The target is a bacterial metal-dependent transcriptional regulator.

Target sequence: MTPKREDYLKLIFELGGDEVKVNNKQIVSGLDVSAASVSEMISKLVKEDLVEHSPYQGVQLTEKGLKKASTLIRKHRIWEVFLVEHLNYTWND

Starting antibody Fv, with heavy (HC) and light (LC) chains each numbered sequentially: VH: EVQLVQSGAEVKKPGASVKVSCKASGYDFTLFAIHWVRQAPGQGLEWMGRIIIFLGKTNYAQKFQGRVTMTRDTSISTAYMELSRLRSDDTAVYYCARTKLSYWGQGTLVTVSS VL: QSVLTQPPSVSEAPRQRVTISCSGSSSIIGNNQIHWYQQLPGKAPKLLIYYDDERAAGVSDRFSGSKSGTSASLAISGLQSEDEADYYCAAVGSGIGVYVFGGGTKLTVL

Structure prediction before any mutation:
């Protein structure tokens, strides 16, 4: 399964991309994808104004990217909590 | 213009708690974190922790884990830092600062004395 | 004892150049990004340099940062009396709990 733009944004945020620049090696390792795939996706994210790229140093989230990443993380948490509560309820009944 | 305006100085007794506020203006408060940094008299800067405003997620320095609570109220663009079980060596100026510590509040002196 | 070590004080004559060091382990310095802050007497700190060597908006090009191995440095050229302040390095990264400050360096312009 190929990681999507959203998986990259969430990982960059989890690695501290609001405070620090996240290098490509960290992304390669975190998503288990090739360096070429990482470079291609970063180019797309830059074009969408979701990250800023510094050659040899990596990427950091823009304000737009930070908002999108935070929203994705918040939605995922709410959905997981709902499923756990629903499954536990139906299982015990 | 980005501004962080903090609550006024406080005097506390050992064992009490203090809650310092930090009101933000000039930017979208929910897009950034607020960090808290303190400075004891004549001493250096000490990072205490941060809160990611949109998520309400906190990271605390290990030294303060269990004594510090960082919260926010997005309806009034205000972050809070509460430090409990105060002791004399908690006497310091407490600063709030935005992501990357790029903008700082004016500081709040908290004095802990018997 | 601080993870990042700075000299307690440095001094230099007006119009000269000074370097303030920030030392740590190769993992702390090499794995994290270094910011520098200026604190004028009685004032809140001010961001000078972030990401090792990038100047914050409005900061004079007399200030520069660099990083190598186990050390980071803040250089100030053309020293002015207004540069008398405390200077702090900070390491930034998820592996160190987000921020760690050095002990600070008092700069005197003689």
């Amino acid at each position: 399964m190929t990681p999507k733009r959203e998986d990259y944004l969430k990982l960059i945020f989890e690695l501290g991309g609001d405070e620090v620049k996240v290098n490509n090696k960290q992304i390669v390792s975190g998503l288990d994808v090739s360096a070429a795939s990482v470079s291609e996706m970063i180019s797309k994210l830059v074009k969408e104004d979701l990250v800023e790229h510094s050659p040899y140093q990596g990427v950091q989230l823009t304000e737009k990217g930070l908002k999108k990443a935070s929203t994705l993380i918040r939605k995922h948490r709410i959905w997981e909590v709902f499923l756990v509560e629903h499954l536990n309820y139906t299982w015990n009944d | 213009e980005v501004q962080l305006v903090q609550s006024g100085a406080e005097v506390k007794k050992p064992g009490a708690s203090v809650k310092v506020s930090c009101k933000a203006s000039g930017y979208d408060f929910t897009l950034f974190a607020i960090h808290w940094v303190r400075q004891a008299p004549g001493q250096g800067l000490e990072w205490m922790g941060r809160i990611i405003i949109f998520l309400g997620k906190t990271n605390y320095a290990q030294k303060f884990q269990g004594r510090v609570t960082m919260t926010r109220d997005t309806s009034i663009s205000t972050a809070y830092m509460e430090l409990s079980r105060l002791r004399s060596d908690d006497t310091a100026v407490y600063y709030c600062a935005r992501t990357k510590l790029s903008y700082w509040g004016q500081g709040t002196l908290v004095t802990v004395s018997s | 004892q601080s993870v990042l070590t700075q000299p307690p004080s440095v001094s230099e004559a007006p119009r000269q150049r000074v370097t303030i060091s920030c030392s740590g382990s190769s993992s702390i310095i090499g794995n994290n990004q270094i910011h520098w802050y200026q604190q004028l007497p009685g004032k809140a700190p001010k961001l000078l340099i972030y990401y090792d060597d990038e100047r914050a908006a409005g900061v004079s090009d007399r200030f520069s940062g660099s990083k190598s191995g186990t050390s980071a440095s803040l250089a100030i050229s053309g020293l002015q009396s207004e540069d008398e302040a405390d200077y702090y390095c900070a390491a930034v990264g998820s592996g160190i709990g987000v921020y760690v400050f050095g002990g600070g360096t008092k700069l005197t312009v003689l």

All structures and outcomes here come from computer prediction, not from experiment.

## Variant 1

Problem: Does F to L at HC position 32, with Y to L at LC position 51, damage binding?

Solution: It does; predicted binding suffers. HC L32 gives up packing against target E63 and only grazes L66. LC L51 keeps target V20 and K21 but loses Q60. Either lost ring could be responsible.

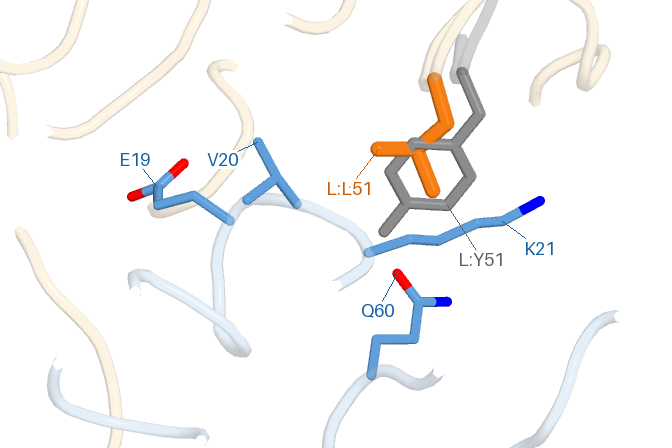
Y to L at LC position 51 (old side chain gray, new orange), with target E19, V20, K21 and Q60 in blue. The close-ups each come from a single predicted structure, whose polar contacts are dashed; the text goes by what most predictions agree on, which may be fewer bonds.

## Variant 2

Problem: How would R to Y at HC position 50 change engagement with the target?

Solution: It greatly weakens predicted engagement. HC R50, in CDR-H2, forms salt bridges with target D18 and E19. Neutral tyrosine cannot, which may explain why no reliable pose emerges.

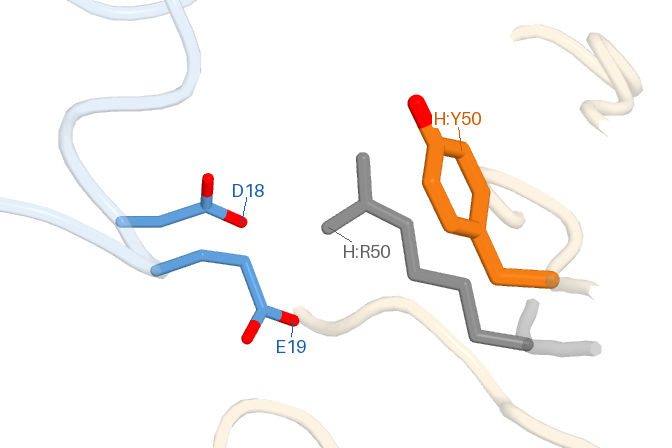
R to Y at HC position 50, with target D18 and E19.

## Variant 3

Problem: What binding outcome follows Q to W at LC position 33, with Y to W at LC position 51?

Solution: Severely impaired binding is predicted. Both original residues rest against target V20 and K21, and LC Q33 hydrogen-bonds to the K21 backbone. The variant cannot be placed with confidence; perhaps two tryptophans crowd this loop.

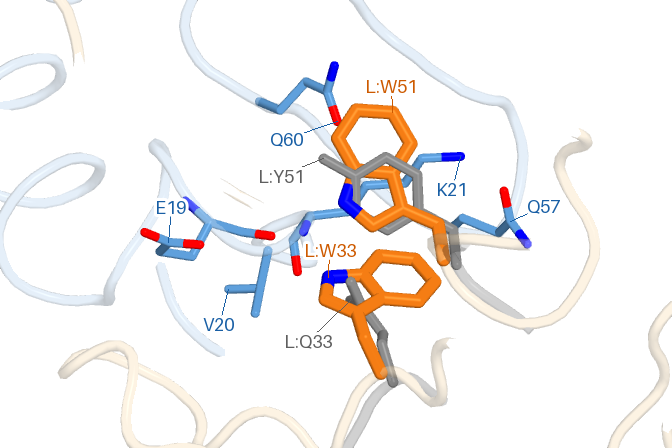
Tryptophans at LC positions 33 and 51, laid onto the earlier pose, with target E19, V20, K21, Q57 and Q60.

## Variant 4

Problem: Does binding get worse or better with D to Y at LC position 53?

Solution: Most likely neither, by prediction. This CDR-L2 tyrosine leans on target Q57, which aspartate scarcely reaches, but the added contact brings no clear benefit. The starting design stays.

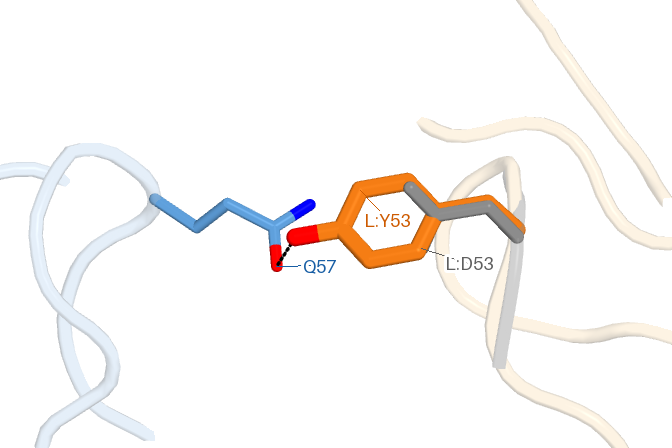
D to Y at LC position 53, with target Q57.

## Variant 5

Problem: Relative to the best design so far, what is expected of F to I at HC position 32, with F to Y at HC position 54?

Solution: Binding is expected to be impaired. HC I32 loses target E63. HC Y54 gains a hydrogen bond to target R74 but loses T71. The two effects cannot be separated.

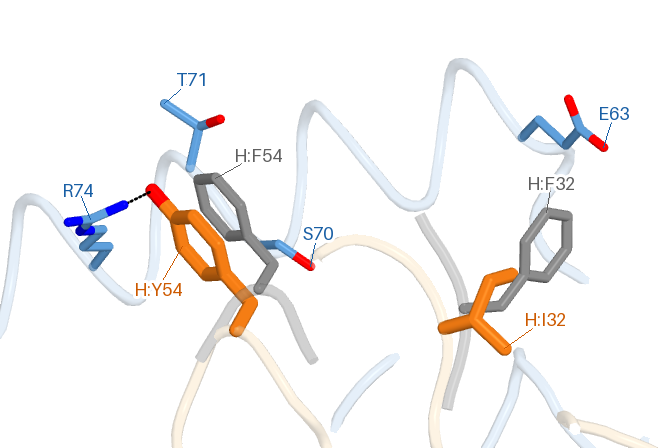
F to I at HC position 32 and F to Y at 54, with target E63, S70, T71 and R74.

## Variant 6

Problem: Does Y to D at LC position 99 damage binding?

Solution: It does; predicted binding suffers badly, with no dependable pose. LC Y99, in CDR-L3, hydrogen-bonds to target E19. Aspartate is shorter and probably repels that glutamate.

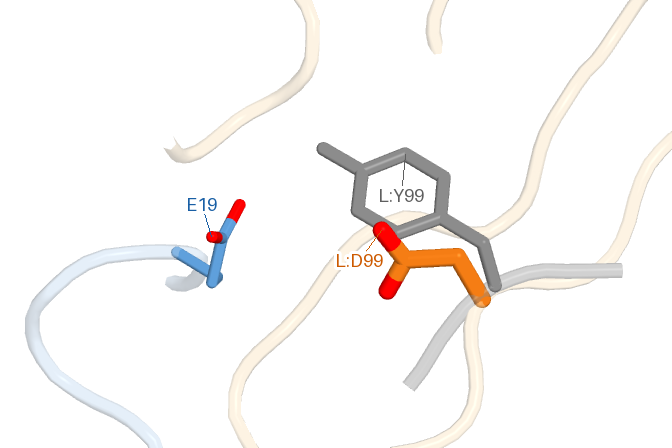
Y to D at LC position 99, laid onto the earlier pose, with target E19.

## Variant 7

Problem: How would Y to F at LC position 51 change engagement?

Solution: It strengthens predicted engagement, and the replacement is kept. Removing the hydroxyl costs the hydrogen bond to target Q60, but the ring still covers V20, K21 and Q60 and adds E19. Packing apparently matters more than that bond. Elsewhere, HC F54 and L55 rearrange their contacts, and HC R50 loses its bridge to target D18.

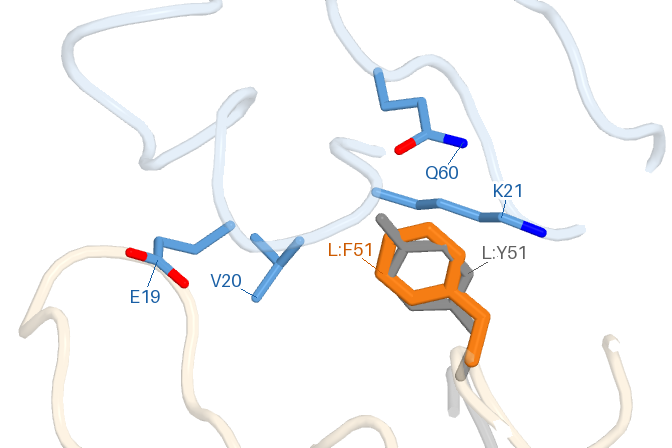
Y to F at LC position 51, with target E19, V20, K21 and Q60.

## Variant 8

Problem: How would you characterise A to S at HC position 33, with L to F at HC position 55?

Solution: Improved binding is predicted, and both are carried forward. HC L55 touches target R77, whereas F55 spreads across F13, S70, I73 and R74, taking over F13 and I73 from HC F54. HC S33 only brushes target D18 and E19. The larger ring plausibly suits this helical surface, though neither replacement is tested alone.

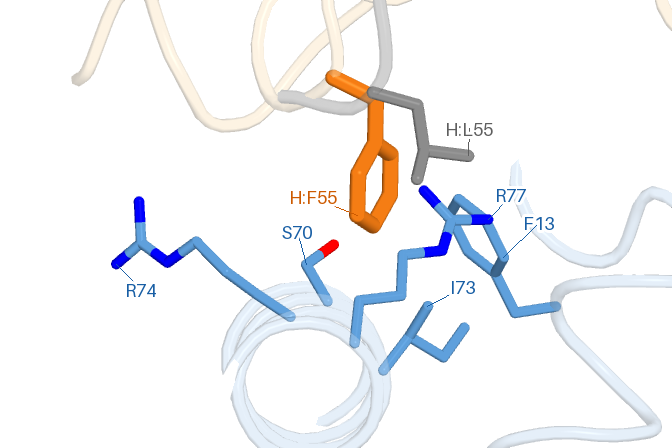
L to F at HC position 55, with target F13, S70, I73, R74 and R77.

## Variant 9

Problem: Is binding worse or better with L to P at HC position 31 and F to S at LC position 51?

Solution: Much worse, the prediction says. HC P31 trades target E63 for L66, while the small LC S51 keeps only target K21. New contacts from neighbouring LC residues apparently fail to compensate.

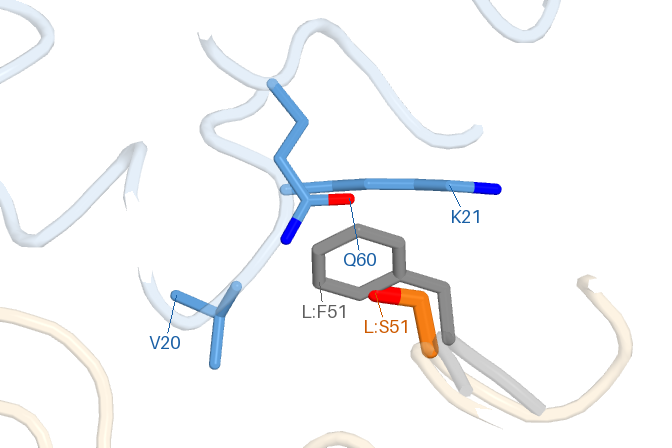
F to S at LC position 51, the old binder laid onto the new pose, with target V20, K21 and Q60.

## Variant 10

Problem: Against the best design so far, what should we expect from H to E at HC position 35?

Solution: Expect strongly impaired binding. HC H35 hydrogen-bonds to target E19, so glutamate would presumably bring two negative charges together. No convincing pose is found.

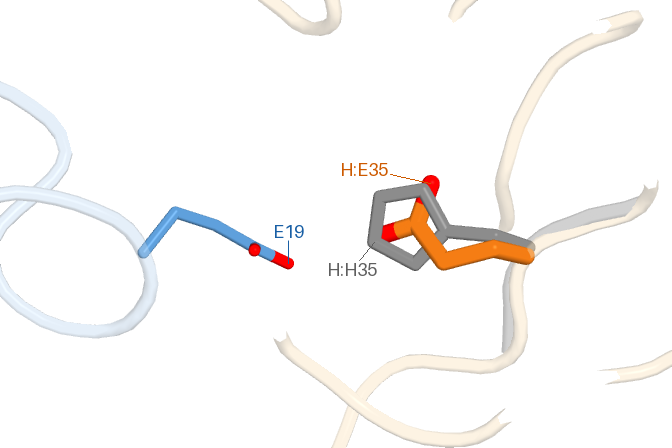
H to E at HC position 35, laid onto the earlier pose, with target E19.

## Variant 11

Problem: Does L to I at HC position 31, with H to N at HC position 35, damage binding?

Solution: It does; modelled binding suffers. HC N35 still hydrogen-bonds to target E19, but the pose moves. HC I31 swaps target E63 for L66, and HC F55 loses target S70 and R74. These losses may outweigh new hydrogen bonds to target D18 and R74.

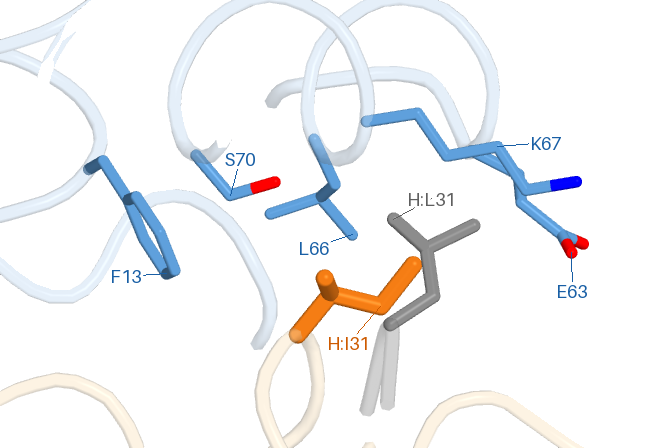
L to I at HC position 31, with target F13, E63, L66, K67 and S70.

## Variant 12

Problem: How would L to R at HC position 31 change engagement?

Solution: It sharply weakens computed engagement. Leucine lies against target E63 and K67, whereas arginine ends up near target R74 in a shifted pose. Repulsion between positive charges is a likely cause.

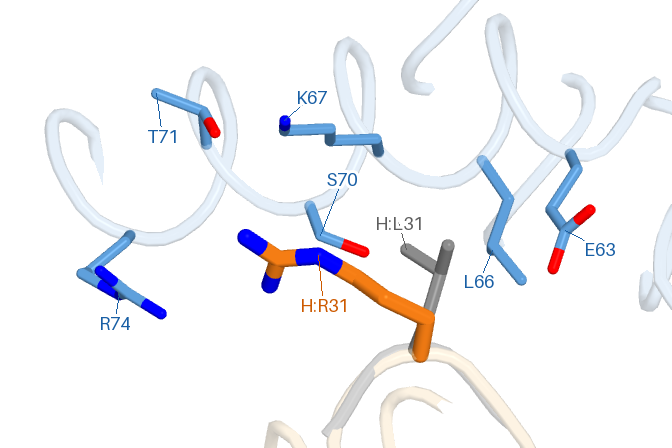
L to R at HC position 31, with target residues including E63, K67 and R74.

## Variant 13

Problem: What outcome follows Q to R at LC position 33, with I to D at LC position 96?

Solution: Greatly impaired binding is predicted, without a trustworthy pose. LC Q33 hydrogen-bonds to the backbone of target K21, whose charge may repel arginine. LC I96 only skims target L15, but its replacement could also contribute.

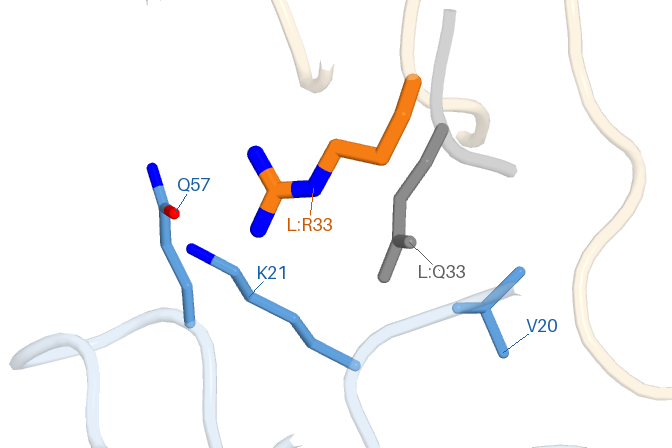
Q to R at LC position 33, with target V20, K21 and Q57.

## Variant 14

Problem: Does binding get worse or better with L to I at HC position 31 and G to P at LC position 93?

Solution: Better, by prediction, and both are kept. HC I31 retains target E63 and K67, while LC P93 loses glycine's faint touch on target V20. HC K100 gains a hydrogen bond to target Q60, and LC Q33 leaves target V20. Proline might stiffen CDR-L3, but the contacts do not settle which replacement helps.

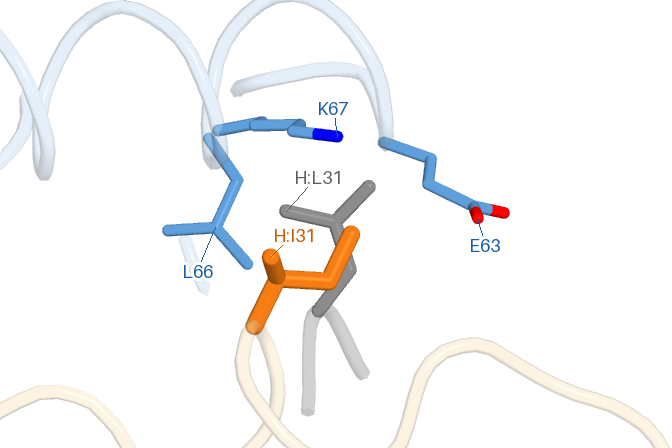
L to I at HC position 31, with target E63, L66 and K67.

## Variant 15

Problem: How should T to D at HC position 58 compare with the best design so far?

Solution: Expected binding is comparable, and the replacement is not kept. Neither residue makes lasting contact with the target, and new backbone hydrogen bonds elsewhere bring no clear gain.

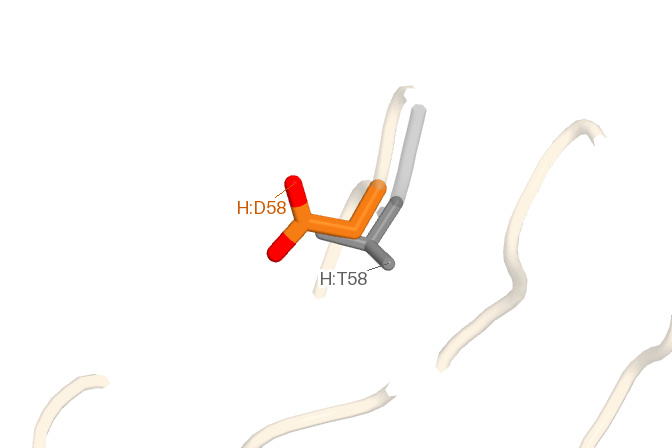
T to D at HC position 58, with no target residue near enough to draw.

## Variant 16

Problem: Does F to L at LC position 51 damage binding?

Solution: It does; predicted binding suffers greatly. Leucine holds target V20 and K21 but misses Q60, suggesting that hydrophobicity without the ring's reach is insufficient.

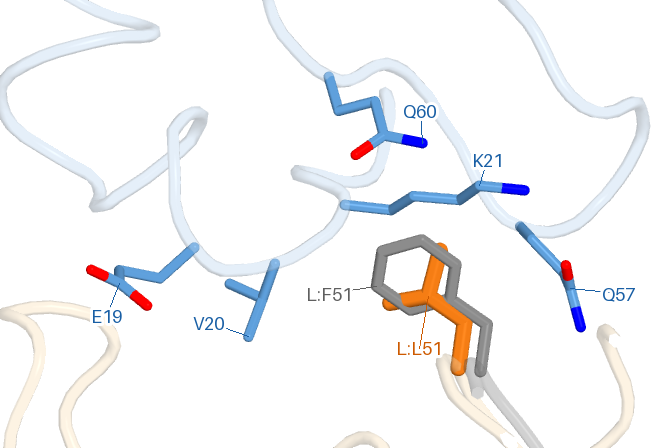
F to L at LC position 51, with target E19, V20, K21, Q57 and Q60.

## Variant 17

Problem: How would F to W at LC position 51 change engagement?

Solution: It severely weakens modelled engagement. Tryptophan keeps target K21 and Q60 but loses V20. The pose shifts, and HC K100 loses its hydrogen bond to target Q60. The double ring seems too bulky.

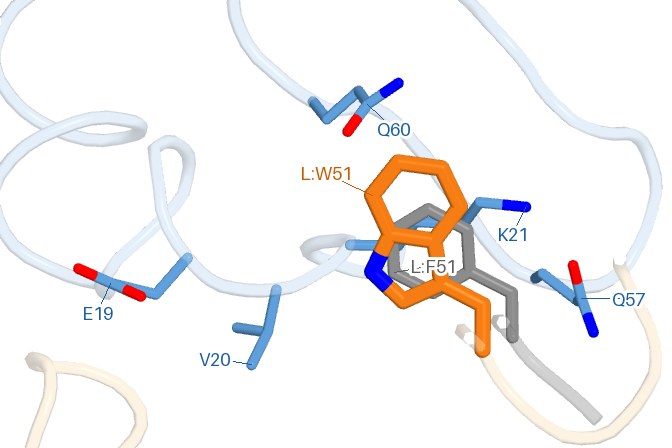
F to W at LC position 51, with target E19, V20, K21, Q57 and Q60.

## What the target wants

The best design is variant 14, predicted to bind far better than the start. It carries HC I31, S33 and F55, and LC F51 and P93.

Final sequence: VH: EVQLVQSGAEVKKPGASVKVSCKASGYDFTIFSIHWVRQAPGQGLEWMGRIIIFFGKTNYAQKFQGRVTMTRDTSISTAYMELSRLRSDDTAVYYCARTKLSYWGQGTLVTVSS VL: QSVLTQPPSVSEAPRQRVTISCSGSSSIIGNNQIHWYQQLPGKAPKLLIYFDDERAAGVSDRFSGSKSGTSASLAISGLQSEDEADYYCAAVPSGIGVYVFGGGTKLTVL

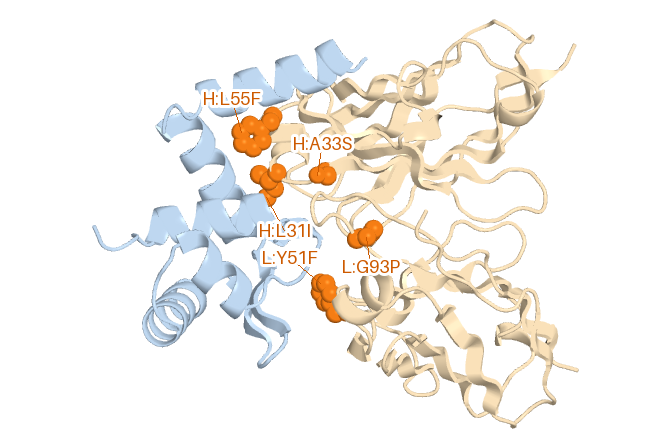
The final complex, target pale blue and binder pale orange, with side chains that differ from the start as orange spheres.

Around target D18 and E19, the predictions favor hydrogen-bond donors and positive charge: HC H35, HC K100 and LC Y99. They also favor arginine over tyrosine at HC position 50, although its salt bridges are absent from the final interface.

At target V20, K21 and Q60, they favor phenylalanine at LC position 51 over tyrosine, and strongly over leucine or tryptophan. LC Q33 and E54 supply polar partners for target K21. Along the target's helices, they favor a branched hydrophobic residue at HC position 31 and phenylalanines at HC positions 32, 54 and 55, though this evidence comes mostly from paired replacements.

They disfavor acids facing target E19, arginine near target R74, and extra bulk against target V20 and K21.